# Swapping Side Chains on a Minibinder for a Nuclear Transport Factor 2 Family Protein

The target is a nuclear transport factor 2 family protein from Gammaproteobacteria.

Target sequence: MNDLLEIEKIKQLKARYLRCLDTNDWESFADSMTPDCQGRYNGGKLSFDSRAAIVTYMRENLSGDKVITLHQGHQPEIEIVDEGTARGTWYLQDLVIVLEAGIRLYGSAIYSDLYRKVDGEWKIAETGYQRVFEAVEPLGEGHKITENIFSRGEEV

Starting binder sequence: MNITEEEAVQAAKDALEFLKENSDKFSKKEKREIFREKVRKYLPYLSGEDILSLSYQLKILLQ

Folding the sequences together gives this model.
Amino acid sequence: MNDLLEIEKIKQLKARYLRCLDTNDWESFADSMTPDCQGRYNGGKLSFDSRAAIVTYMRENLSGDKVITLHQGHQPEIEIVDEGTARGTWYLQDLVIVLEAGIRLYGSAIYSDLYRKVDGEWKIAETGYQRVFEAVEPLGEGHKITENIFSRGEEV
Amino acid sequence: MNITEEEAVQAAKDALEFLKENSDKFSKKEKREIFREKVRKYLPYLSGEDILSLSYQLKILLQ
């Protein structure tokens, strides 16, 4: 199987990871990782040694209609190391709106990922990023969220 | 003002403790505004992870 096909599968894996994070699809988010996935976010300021710990942190801190997130991975540089191992470097562009605190976070970071093939499917085995920059600012008086996917769940 | 990240985190935690100790004196809306006002000057010294953690603690307190 050629490396281009495997690289495309890994691109879709990472895209799924980020989309599930932003849509709070915690089951599919968890399925993107190995059970012993290592997480080293923000240079290791947040460190986790299992998928369960990563998912618990993300679910607790990012769930609900009061935290709105955007995580976009760009410009992947992916290396197939062998049939079951690959590495990836991604530019992250992110935005986090925290309504209860009235603030907006935004910035960029560089992800470093290790992927392992499990039963023929690529999974994230290690993930983490180093910040390039991060900015925080209060939401202004004119700030208005006109659409929020997490507030629509009870439509008739 | 020139303070450390740890000092800014502690100041924000002190604000949360103040609100917890005075929970019966304030509405949910008032608690949110008090937190924002007490923390505003420390925002330049807090990381995104600090803010998410503190915001989670505020969310629990407001329940």
């Amino acid at each position: 199987m050629n490396d281009l096909l495997e690289i495309e599968k890994i691109k879709q894996l990472k895209a799924r990871y980020l989309r599930c994070l932003d849509t709070n699809d915690w089951e599919s988010f968890a399925d993107s990782m190995t059970p012993d996935c290592q997480g080293r976010y923000n240079g290791g300021k947040l460190s986790f040694d299992s998928r369960a710990a990563i998912v618990t942190y993300m679910r607790e801190n990012l769930s609900g209609d009061k935290v709105i997130t955007l995580h976009q991975g760009h410009q992947p540089e992916i290396e197939i190391v062998d049939e079951g191992t690959a590495r990836g470097t991604w530019y992250l562009q992110d935005l986090v709106i925290v309504l209860e605190a009235g603030i907006r976070l935004y910035g960029s970071a560089i992800y470093s990922d290790l992927y392992r093939k499990v039963d023929g499917e690529w999974k994230i085995a290690e993930t983490g990023y180093q910040r390039v920059f991060e900015a925080v600012e209060p939401l202004g008086e004119g700030h208005k969220i006109t659409e929020n996917i997490f507030s629509r769940g009870e439509e008739v | 003002m020139n303070i450390t990240e740890e000092e800014a985190v502690q100041a924000a935690k002190d604000a949360l403790e103040f609100l917890k100790e005075n929970s019966d004196k304030f509405s949910k809306k008032e608690k949110r505004e008090i937190f924002r006002e007490k923390v505003r000057k420390y925002l330049p010294y807090l990381s995104g992870e600090d803010i998410l953690s503190l915001s989670y603690q505020l969310k629990i307190l407001l329940q």

Structures and binding effects alike are computational inferences here, not laboratory observations.

## Trial 1: Arg36 to Gln and Leu52 to Ile

Trial 1 paired Arg36 to Gln, in the binder's second helix, with Leu52 to Ile, in its third. The predicted effect of the two swaps on binding was neutral, so the parent sequence, meaning the best design so far, stayed as it was. Arg36 had hydrogen-bonded through its side chain to the backbone of the target's Leu99 and Glu100, and Gln36 did the same. Residue 52 had rested on the target's Leu62; as Ile it also met Asn61 and Leu105. Gln can hydrogen-bond without a charge, which may be why losing Arg cost little.

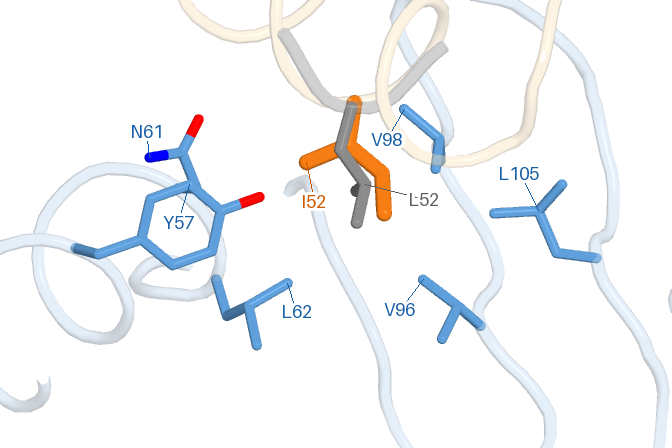
Close-up of Leu52 to Ile, with the old side chain in gray, the new one in orange and target residues including Asn61, Leu62 and Leu105 in blue. In every panel, a dashed line is a polar contact in that particular model; a bond that most other predictions lack is treated as absent in the text.

## Trial 2: Glu49 to Gln and Leu52 to Ile

Trial 2 joined Glu49 to Gln with Leu52 to Ile, both in the third helix. The target was predicted to associate with this variant more readily than with the parent sequence, and both swaps were carried forward. Glu49 had hydrogen-bonded to the target's Asn42 while sitting near the like-charged Glu134. Gln49 kept the bond and shed the charge, so relief of repulsion is a plausible contributor. Ile52 touched the target's Asn61, Leu62, Val96 and Leu105, and the binder's Leu43 gained contact with Val136 and Glu137. The pairing leaves the credit undivided.

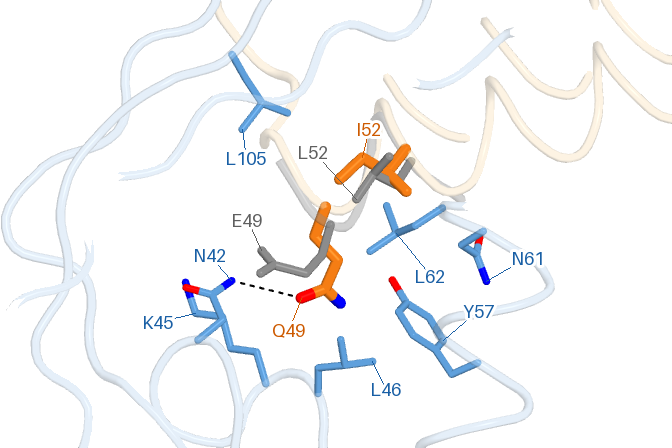
Close-up of Glu49 to Gln and Leu52 to Ile, with target residues including Asn42, Leu46, Asn61 and Leu62.

## Trial 3: Ser55 to His and Leu58 to Val

Trial 3 changed two more third-helix residues, Ser55 to His and Leu58 to Val. Together, these swaps within the binding region were predicted to disfavor binding strongly, and neither was kept. In the parent sequence, Ser55 lay against the target's Val98 and Leu58 against its Glu100. The variant settled into no reliable modelled arrangement, so there are no new contacts to compare. Larger, more polar His and smaller Val may each have suited their places poorly, but the trial cannot separate them.

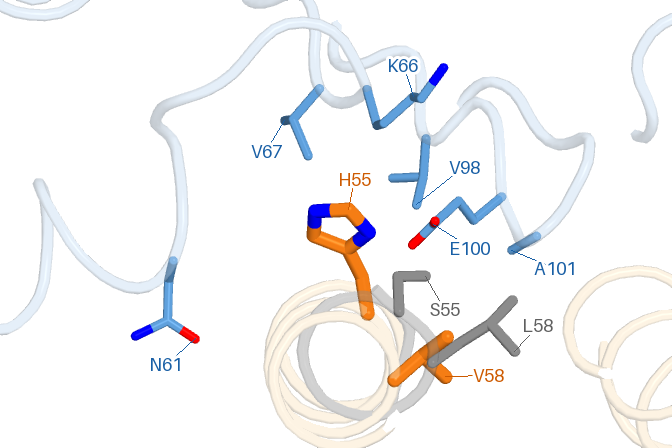
Close-up of Ser55 to His and Leu58 to Val, with target residues including Asn61, Val98, Glu100 and Ala101.

## Trial 4: Gln57 to Lys

Trial 4 made one swap, Gln57 to Lys, in the third helix. Its predicted effect on binding was detrimental, and the parent sequence kept Gln57. Neither side chain had a steady contact with the target. What changed was elsewhere: the binder's Leu43 lost its contacts with the target's Val136 and Glu137. That loss accompanies the weaker prediction, but the contacts do not show how a new positive charge at position 57 would cause it.

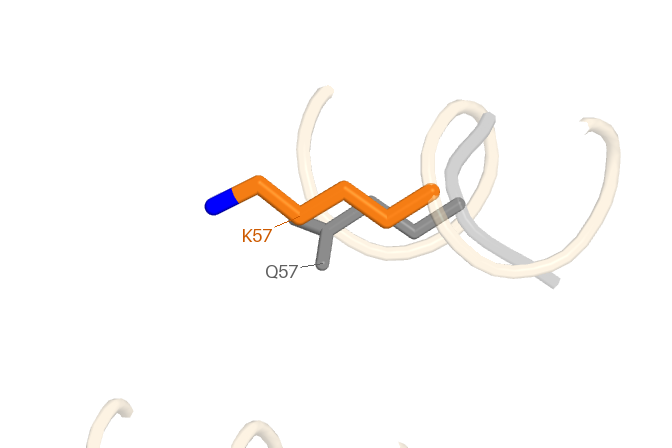
Close-up of Gln57 to Lys, with no target residue near enough to be drawn.

## Trial 5: Arg36 to Val and Leu46 to Val

Trial 5 combined Arg36 to Val, in the second helix, with Leu46 to Val, in the loop before the third. The target was predicted to associate with this variant far less readily than with the parent sequence, which remained unchanged. Arg36 had hydrogen-bonded to the backbone of the target's Leu99 and Glu100 and lain against Ala101, whereas the binder's Leu46 had no steady contact. No dependable pose emerged for the variant. Val's side chain cannot hydrogen-bond, which may explain part of the drop, though Leu46 to Val was not tested separately.

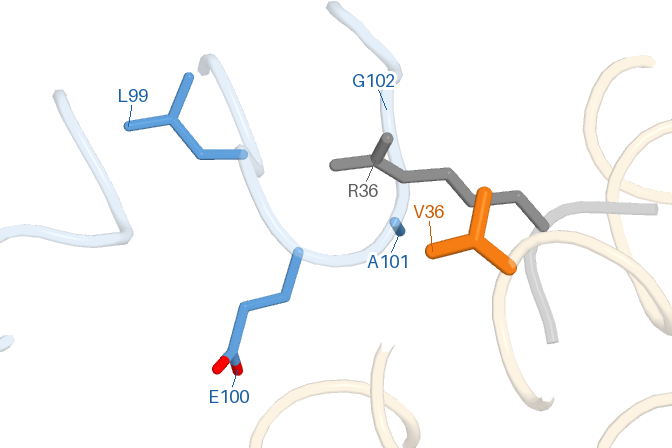
Close-up of Arg36 to Val, with the target's Leu99, Glu100, Ala101 and Gly102.

## Trial 6: Leu43 to Ile and Ile52 to Val

Trial 6 paired Leu43 to Ile, in the loop, with Ile52 to Val, in the third helix. These swaps within the binding region were predicted to disfavor binding, and neither was adopted. Leu43 had touched the target's Ile103, Val136, Glu137 and Pro138; Ile43 kept only Ile103 and Pro138. Ile52 had reached Asn61, Leu62, Val96 and Leu105, while Val52 held only Asn61. Val is smaller than Ile and may have filled this nonpolar site less well. New contacts from the binder's Leu58, Lys59 and Leu62 did not make up the difference.

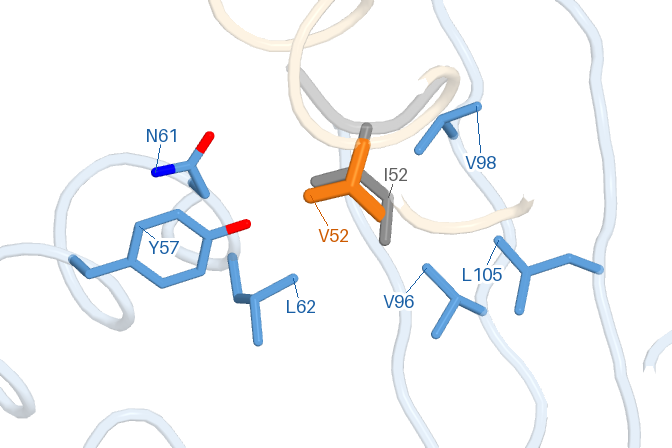
Close-up of Ile52 to Val, with target residues including Asn61, Leu62, Val96 and Leu105.

## Trial 7: Tyr56 to His and Leu58 to Phe

Trial 7 joined Tyr56 to His with Leu58 to Phe, both in the third helix. Their combined effect on binding was predicted to be favorable, and both entered the parent sequence. Tyr56 had lain against the target's Glu60 and Asn61; His56 kept those contacts and added a side-chain hydrogen bond to the backbone of Glu60. Phe58, like Leu58 before it, rested on Glu100. Nearby, the binder's Phe35 gained Glu100 and Val39 gained Ala101, while Ile52 lost Val96. The added hydrogen bond may have helped, but the two swaps were not separated.

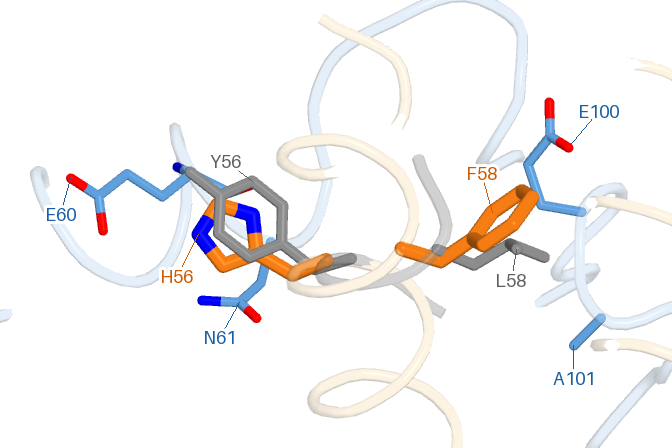
Close-up of Tyr56 to His and Leu58 to Phe, with the target's Glu60, Asn61, Glu100 and Ala101.

## Trial 8: Val39 to Trp and Gln49 to Trp

Trial 8 introduced two tryptophans, Val39 to Trp in the second helix and Gln49 to Trp in the third. The target was predicted to associate with this variant much less readily than with the parent sequence, so Val39 and Gln49 stayed. Trp39 kept contact with the target's Ala101 but lost Ile103. Trp49 gave up the hydrogen bond to Asn42, yet gained contacts with Tyr57, Met58 and Leu62 and a hydrogen bond to Tyr129. More contact at position 49 thus came with a poorer prediction. The bulk of one or both tryptophans may have been hard to accommodate.

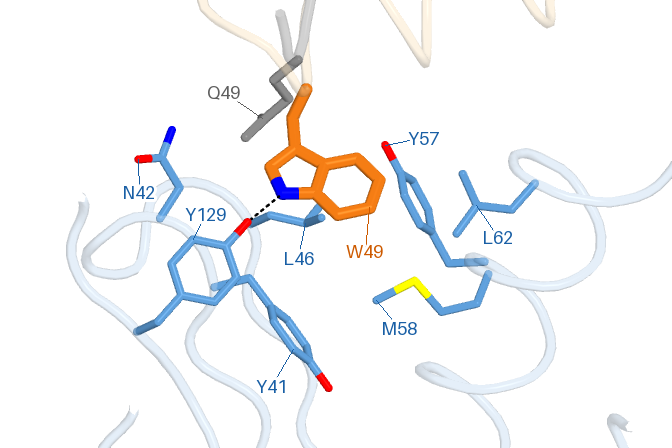
Close-up of Gln49 to Trp, with target residues including Asn42, Tyr57, Leu62 and Tyr129.

## Trial 9: Leu43 to Phe and Ile52 to Leu

Trial 9 combined Leu43 to Phe, in the loop, with Ile52 to Leu, in the third helix. Together, these swaps within the binding region were predicted to disfavor binding strongly, and the parent sequence was left alone. Phe43 touched the same target residues as Leu43: Ile103, Val136, Glu137 and Pro138. Position 52 changed more, with Leu52 trading Asn61, Leu62 and Leu105 for Val98. Leu and Ile are equally nonpolar and alike in size, so side-chain shape may matter here, although Phe43 could also have contributed.

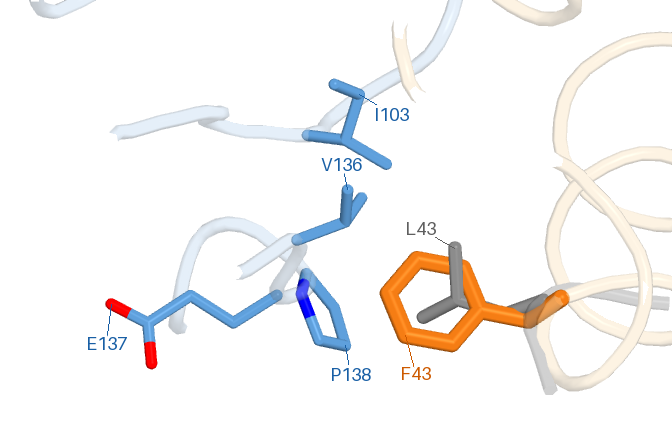
Close-up of Leu43 to Phe, with the target's Ile103, Val136, Glu137 and Pro138.

## Trial 10: Arg36 to Gln

Trial 10 tried Arg36 to Gln, in the second helix, by itself. The predicted effect on binding was neutral, and Arg36 was retained. Gln36 preserved the side-chain hydrogen bonds to the backbone of the target's Leu99 and Glu100. It also kept contact with Ala101, gaining Glu100 and losing Gly102. The result suggests that hydrogen-bonding ability matters more at this position than positive charge.

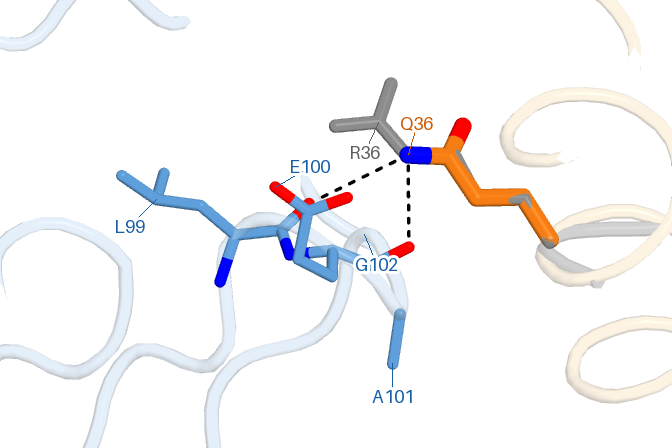
Close-up of Arg36 to Gln, with the target's Leu99, Glu100, Ala101 and Gly102.

## Trial 11: Asp24 to Lys

Trial 11 reversed a charge in the first helix with Asp24 to Lys. The target was predicted to associate with this variant about as readily as with the parent sequence, which kept Asp24. Neither Asp24 nor Lys24 made steady contact with the target. Even a full change of charge may count for little where the side chain does not meet the partner.

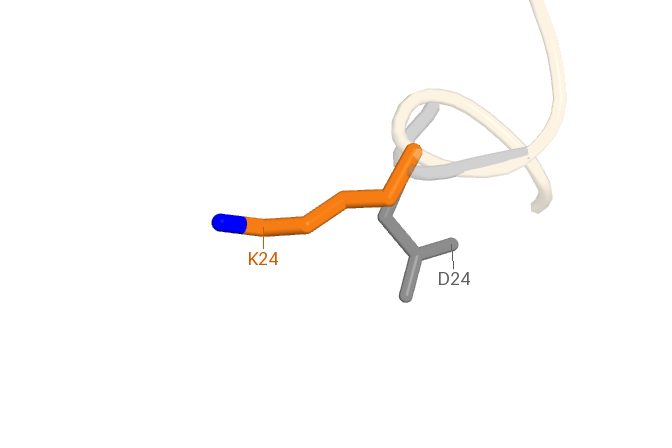
Close-up of Asp24 to Lys, with no target residue near enough to be drawn.

## Trial 12: Ser53 to Glu

Trial 12 made one swap in the third helix, Ser53 to Glu. This change within the binding region was predicted to favor binding, and Glu53 joined the parent sequence. Ser53 had only grazed the target's Asn61. Glu53 hydrogen-bonded to Tyr57 and lay against it, while the neighboring Ile52 regained Val96. The longer, polar side chain probably helped by engaging Tyr57, and here no second swap shares the credit.

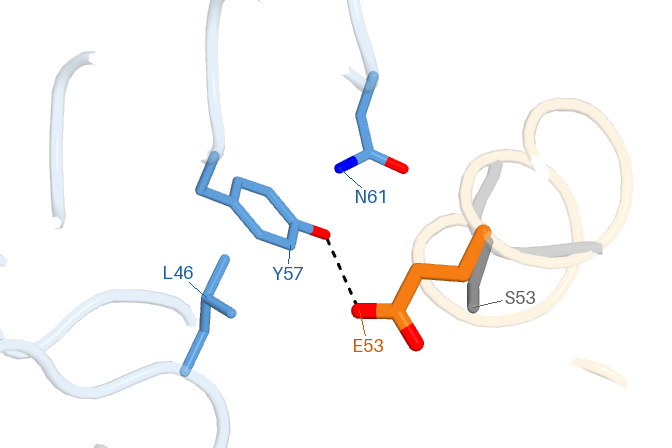
Close-up of Ser53 to Glu, with the target's Leu46, Tyr57 and Asn61.

## Trial 13: Ile51 to Val and Glu53 to Leu

Trial 13 altered two adjacent third-helix residues, Ile51 to Val and Glu53 to Leu. Their combined effect on binding was predicted to be detrimental, and both original residues stayed. Val51 still touched the target's Ile103, as Ile51 had. Leu53 lost the hydrogen bond to Tyr57 and made only slight contact with Tyr57 and Asn61. Leu's nonpolar side chain cannot replace that bond, a likely part of the decline, though Val51 may have added to it.

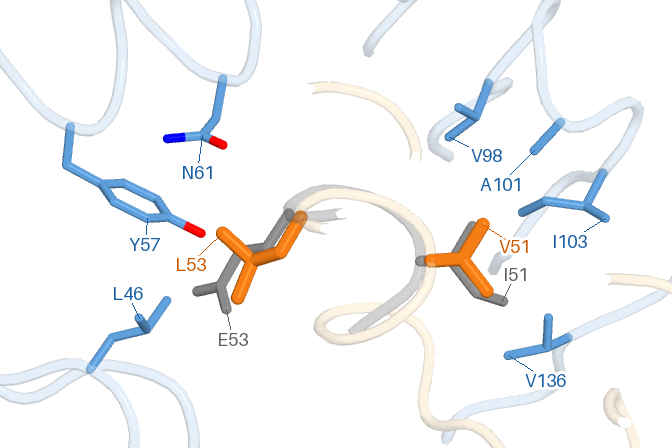
Close-up of Ile51 to Val and Glu53 to Leu, with target residues including Tyr57, Asn61 and Ile103.

## Trial 14: Phe35 to Tyr and Arg36 to Gln

Trial 14 joined Phe35 to Tyr with Arg36 to Gln, side by side in the second helix. The target was predicted to associate with this variant about as readily as with the parent sequence, so neither swap was taken up. Tyr35 touched the target's Glu100 and Ala101, just as Phe35 had. Gln36 again hydrogen-bonded to the backbone of Leu99 and Glu100. Both aromatic rings appear to suit position 35, with no evident gain from Tyr's added hydroxyl.

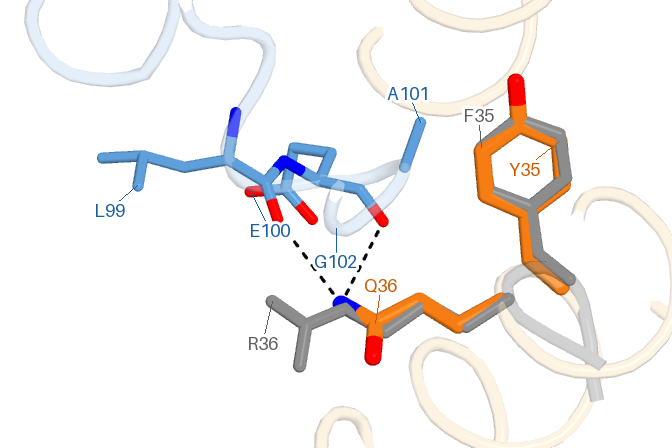
Close-up of Phe35 to Tyr and Arg36 to Gln, with the target's Leu99, Glu100, Ala101 and Gly102.

## Trial 15: Glu21 to Asp and Arg36 to Gln

Trial 15 paired Glu21 to Asp, in the first helix, with Arg36 to Gln, in the second. The two swaps were predicted to have a neutral influence on binding, and the parent sequence stood. Residue 21 had no steady contact with the target in either form, and Asp preserves Glu's negative charge. Gln36 kept the hydrogen bonds to the backbone of the target's Leu99 and Glu100, which may again account for the tolerance.

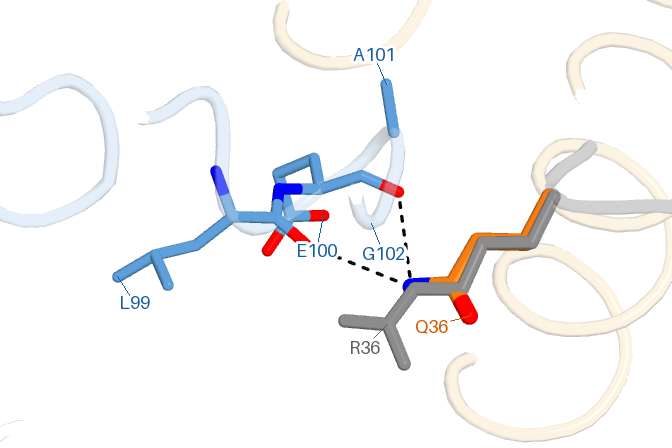
Close-up of Arg36 to Gln, with the target's Leu99, Glu100, Ala101 and Gly102.

## Trial 16: Ile52 to Gln

Trial 16 placed a polar side chain in the third helix with Ile52 to Gln. The predicted effect on binding was strongly detrimental, and Ile52 was kept. Ile52 had touched the target's Asn61, Leu62, Val96 and Leu105; Gln52 retained only Leu105. A polar side chain probably fits poorly among these largely nonpolar neighbors. With no other swap present, the loss belongs to this position.

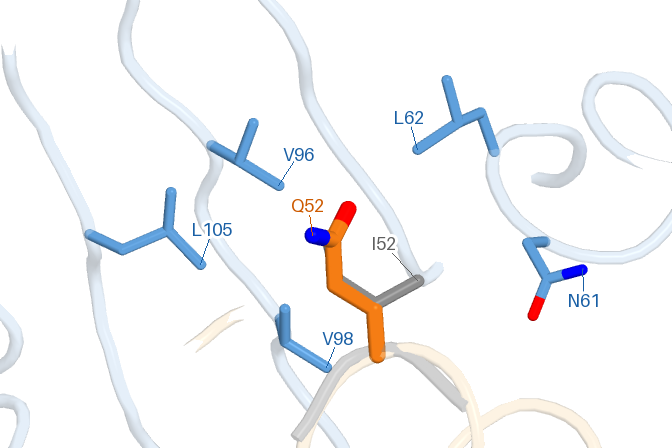
Close-up of Ile52 to Gln, with target residues including Asn61, Leu62, Val96 and Leu105.

## Trial 17: Leu43 to Trp

Trial 17 tested Leu43 to Trp, in the loop, alone. The target was predicted to associate with this variant less readily than with the parent sequence, and Leu43 remained. Both side chains touched the target's Val136, Glu137 and Pro138, so the contacts do not explain the decline. Trp's greater size may have been awkward here.

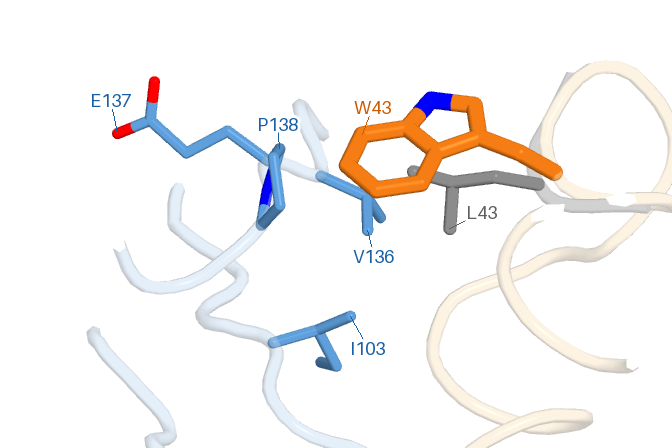
Close-up of Leu43 to Trp, with the target's Ile103, Val136, Glu137 and Pro138.

## The Resulting Design

The best design overall was the one reached in trial 12. It carries Glu49 to Gln, Leu52 to Ile, Ser53 to Glu, Tyr56 to His and Leu58 to Phe, and it is predicted to bind far better than the starting design.

Final binder sequence: MNITEEEAVQAAKDALEFLKENSDKFSKKEKREIFREKVRKYLPYLSGQDIIELSHQFKILLQ

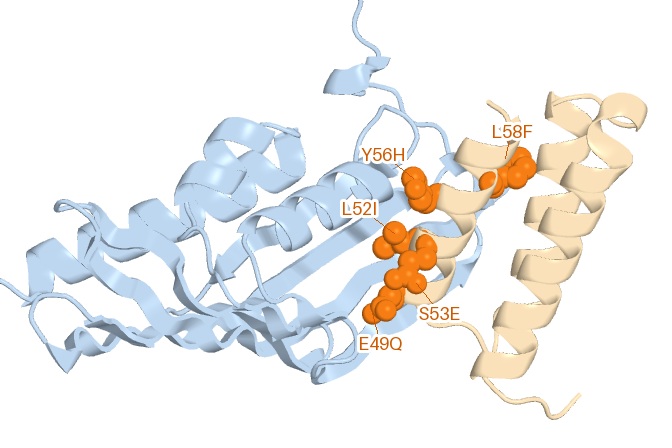
The whole final complex, with the target in pale blue, the binder in pale orange and the side chains that differ from the start as orange spheres.

## What This Target Wants from a Binder

The predictions favor a third helix that mixes one well-fitted nonpolar residue with polar neighbors. Position 52 faces the target's Asn61, Leu62, Val96 and Leu105 and favors Ile. Gln was strongly disfavored there on its own; Val and Leu also fared worse, but only alongside swaps at position 43. Position 53 favors Glu, which can engage the target's Tyr57. Gln49, His56 and Phe58 belong to favorable pairs, so their separate contributions remain uncertain.

In the second helix, position 36 needs a side chain that can hydrogen-bond to the backbone of the target's Leu99 and Glu100. Arg and Gln served about equally, while Val appeared in a strongly disfavored pair. Position 35 accepts Phe or Tyr against Glu100 and Ala101. In the loop, Leu43 is the safest choice beside Val136, Glu137 and Pro138: Trp was disfavored alone, and Ile and Phe only in pairs.

The predictions advise against polarity at position 52 and give reason for caution with Trp at positions 39 and 49. Distance from the target is no guarantee of tolerance: changes at positions 21 and 24 mattered little, but Lys at position 57 was unfavorable for reasons the contacts leave open.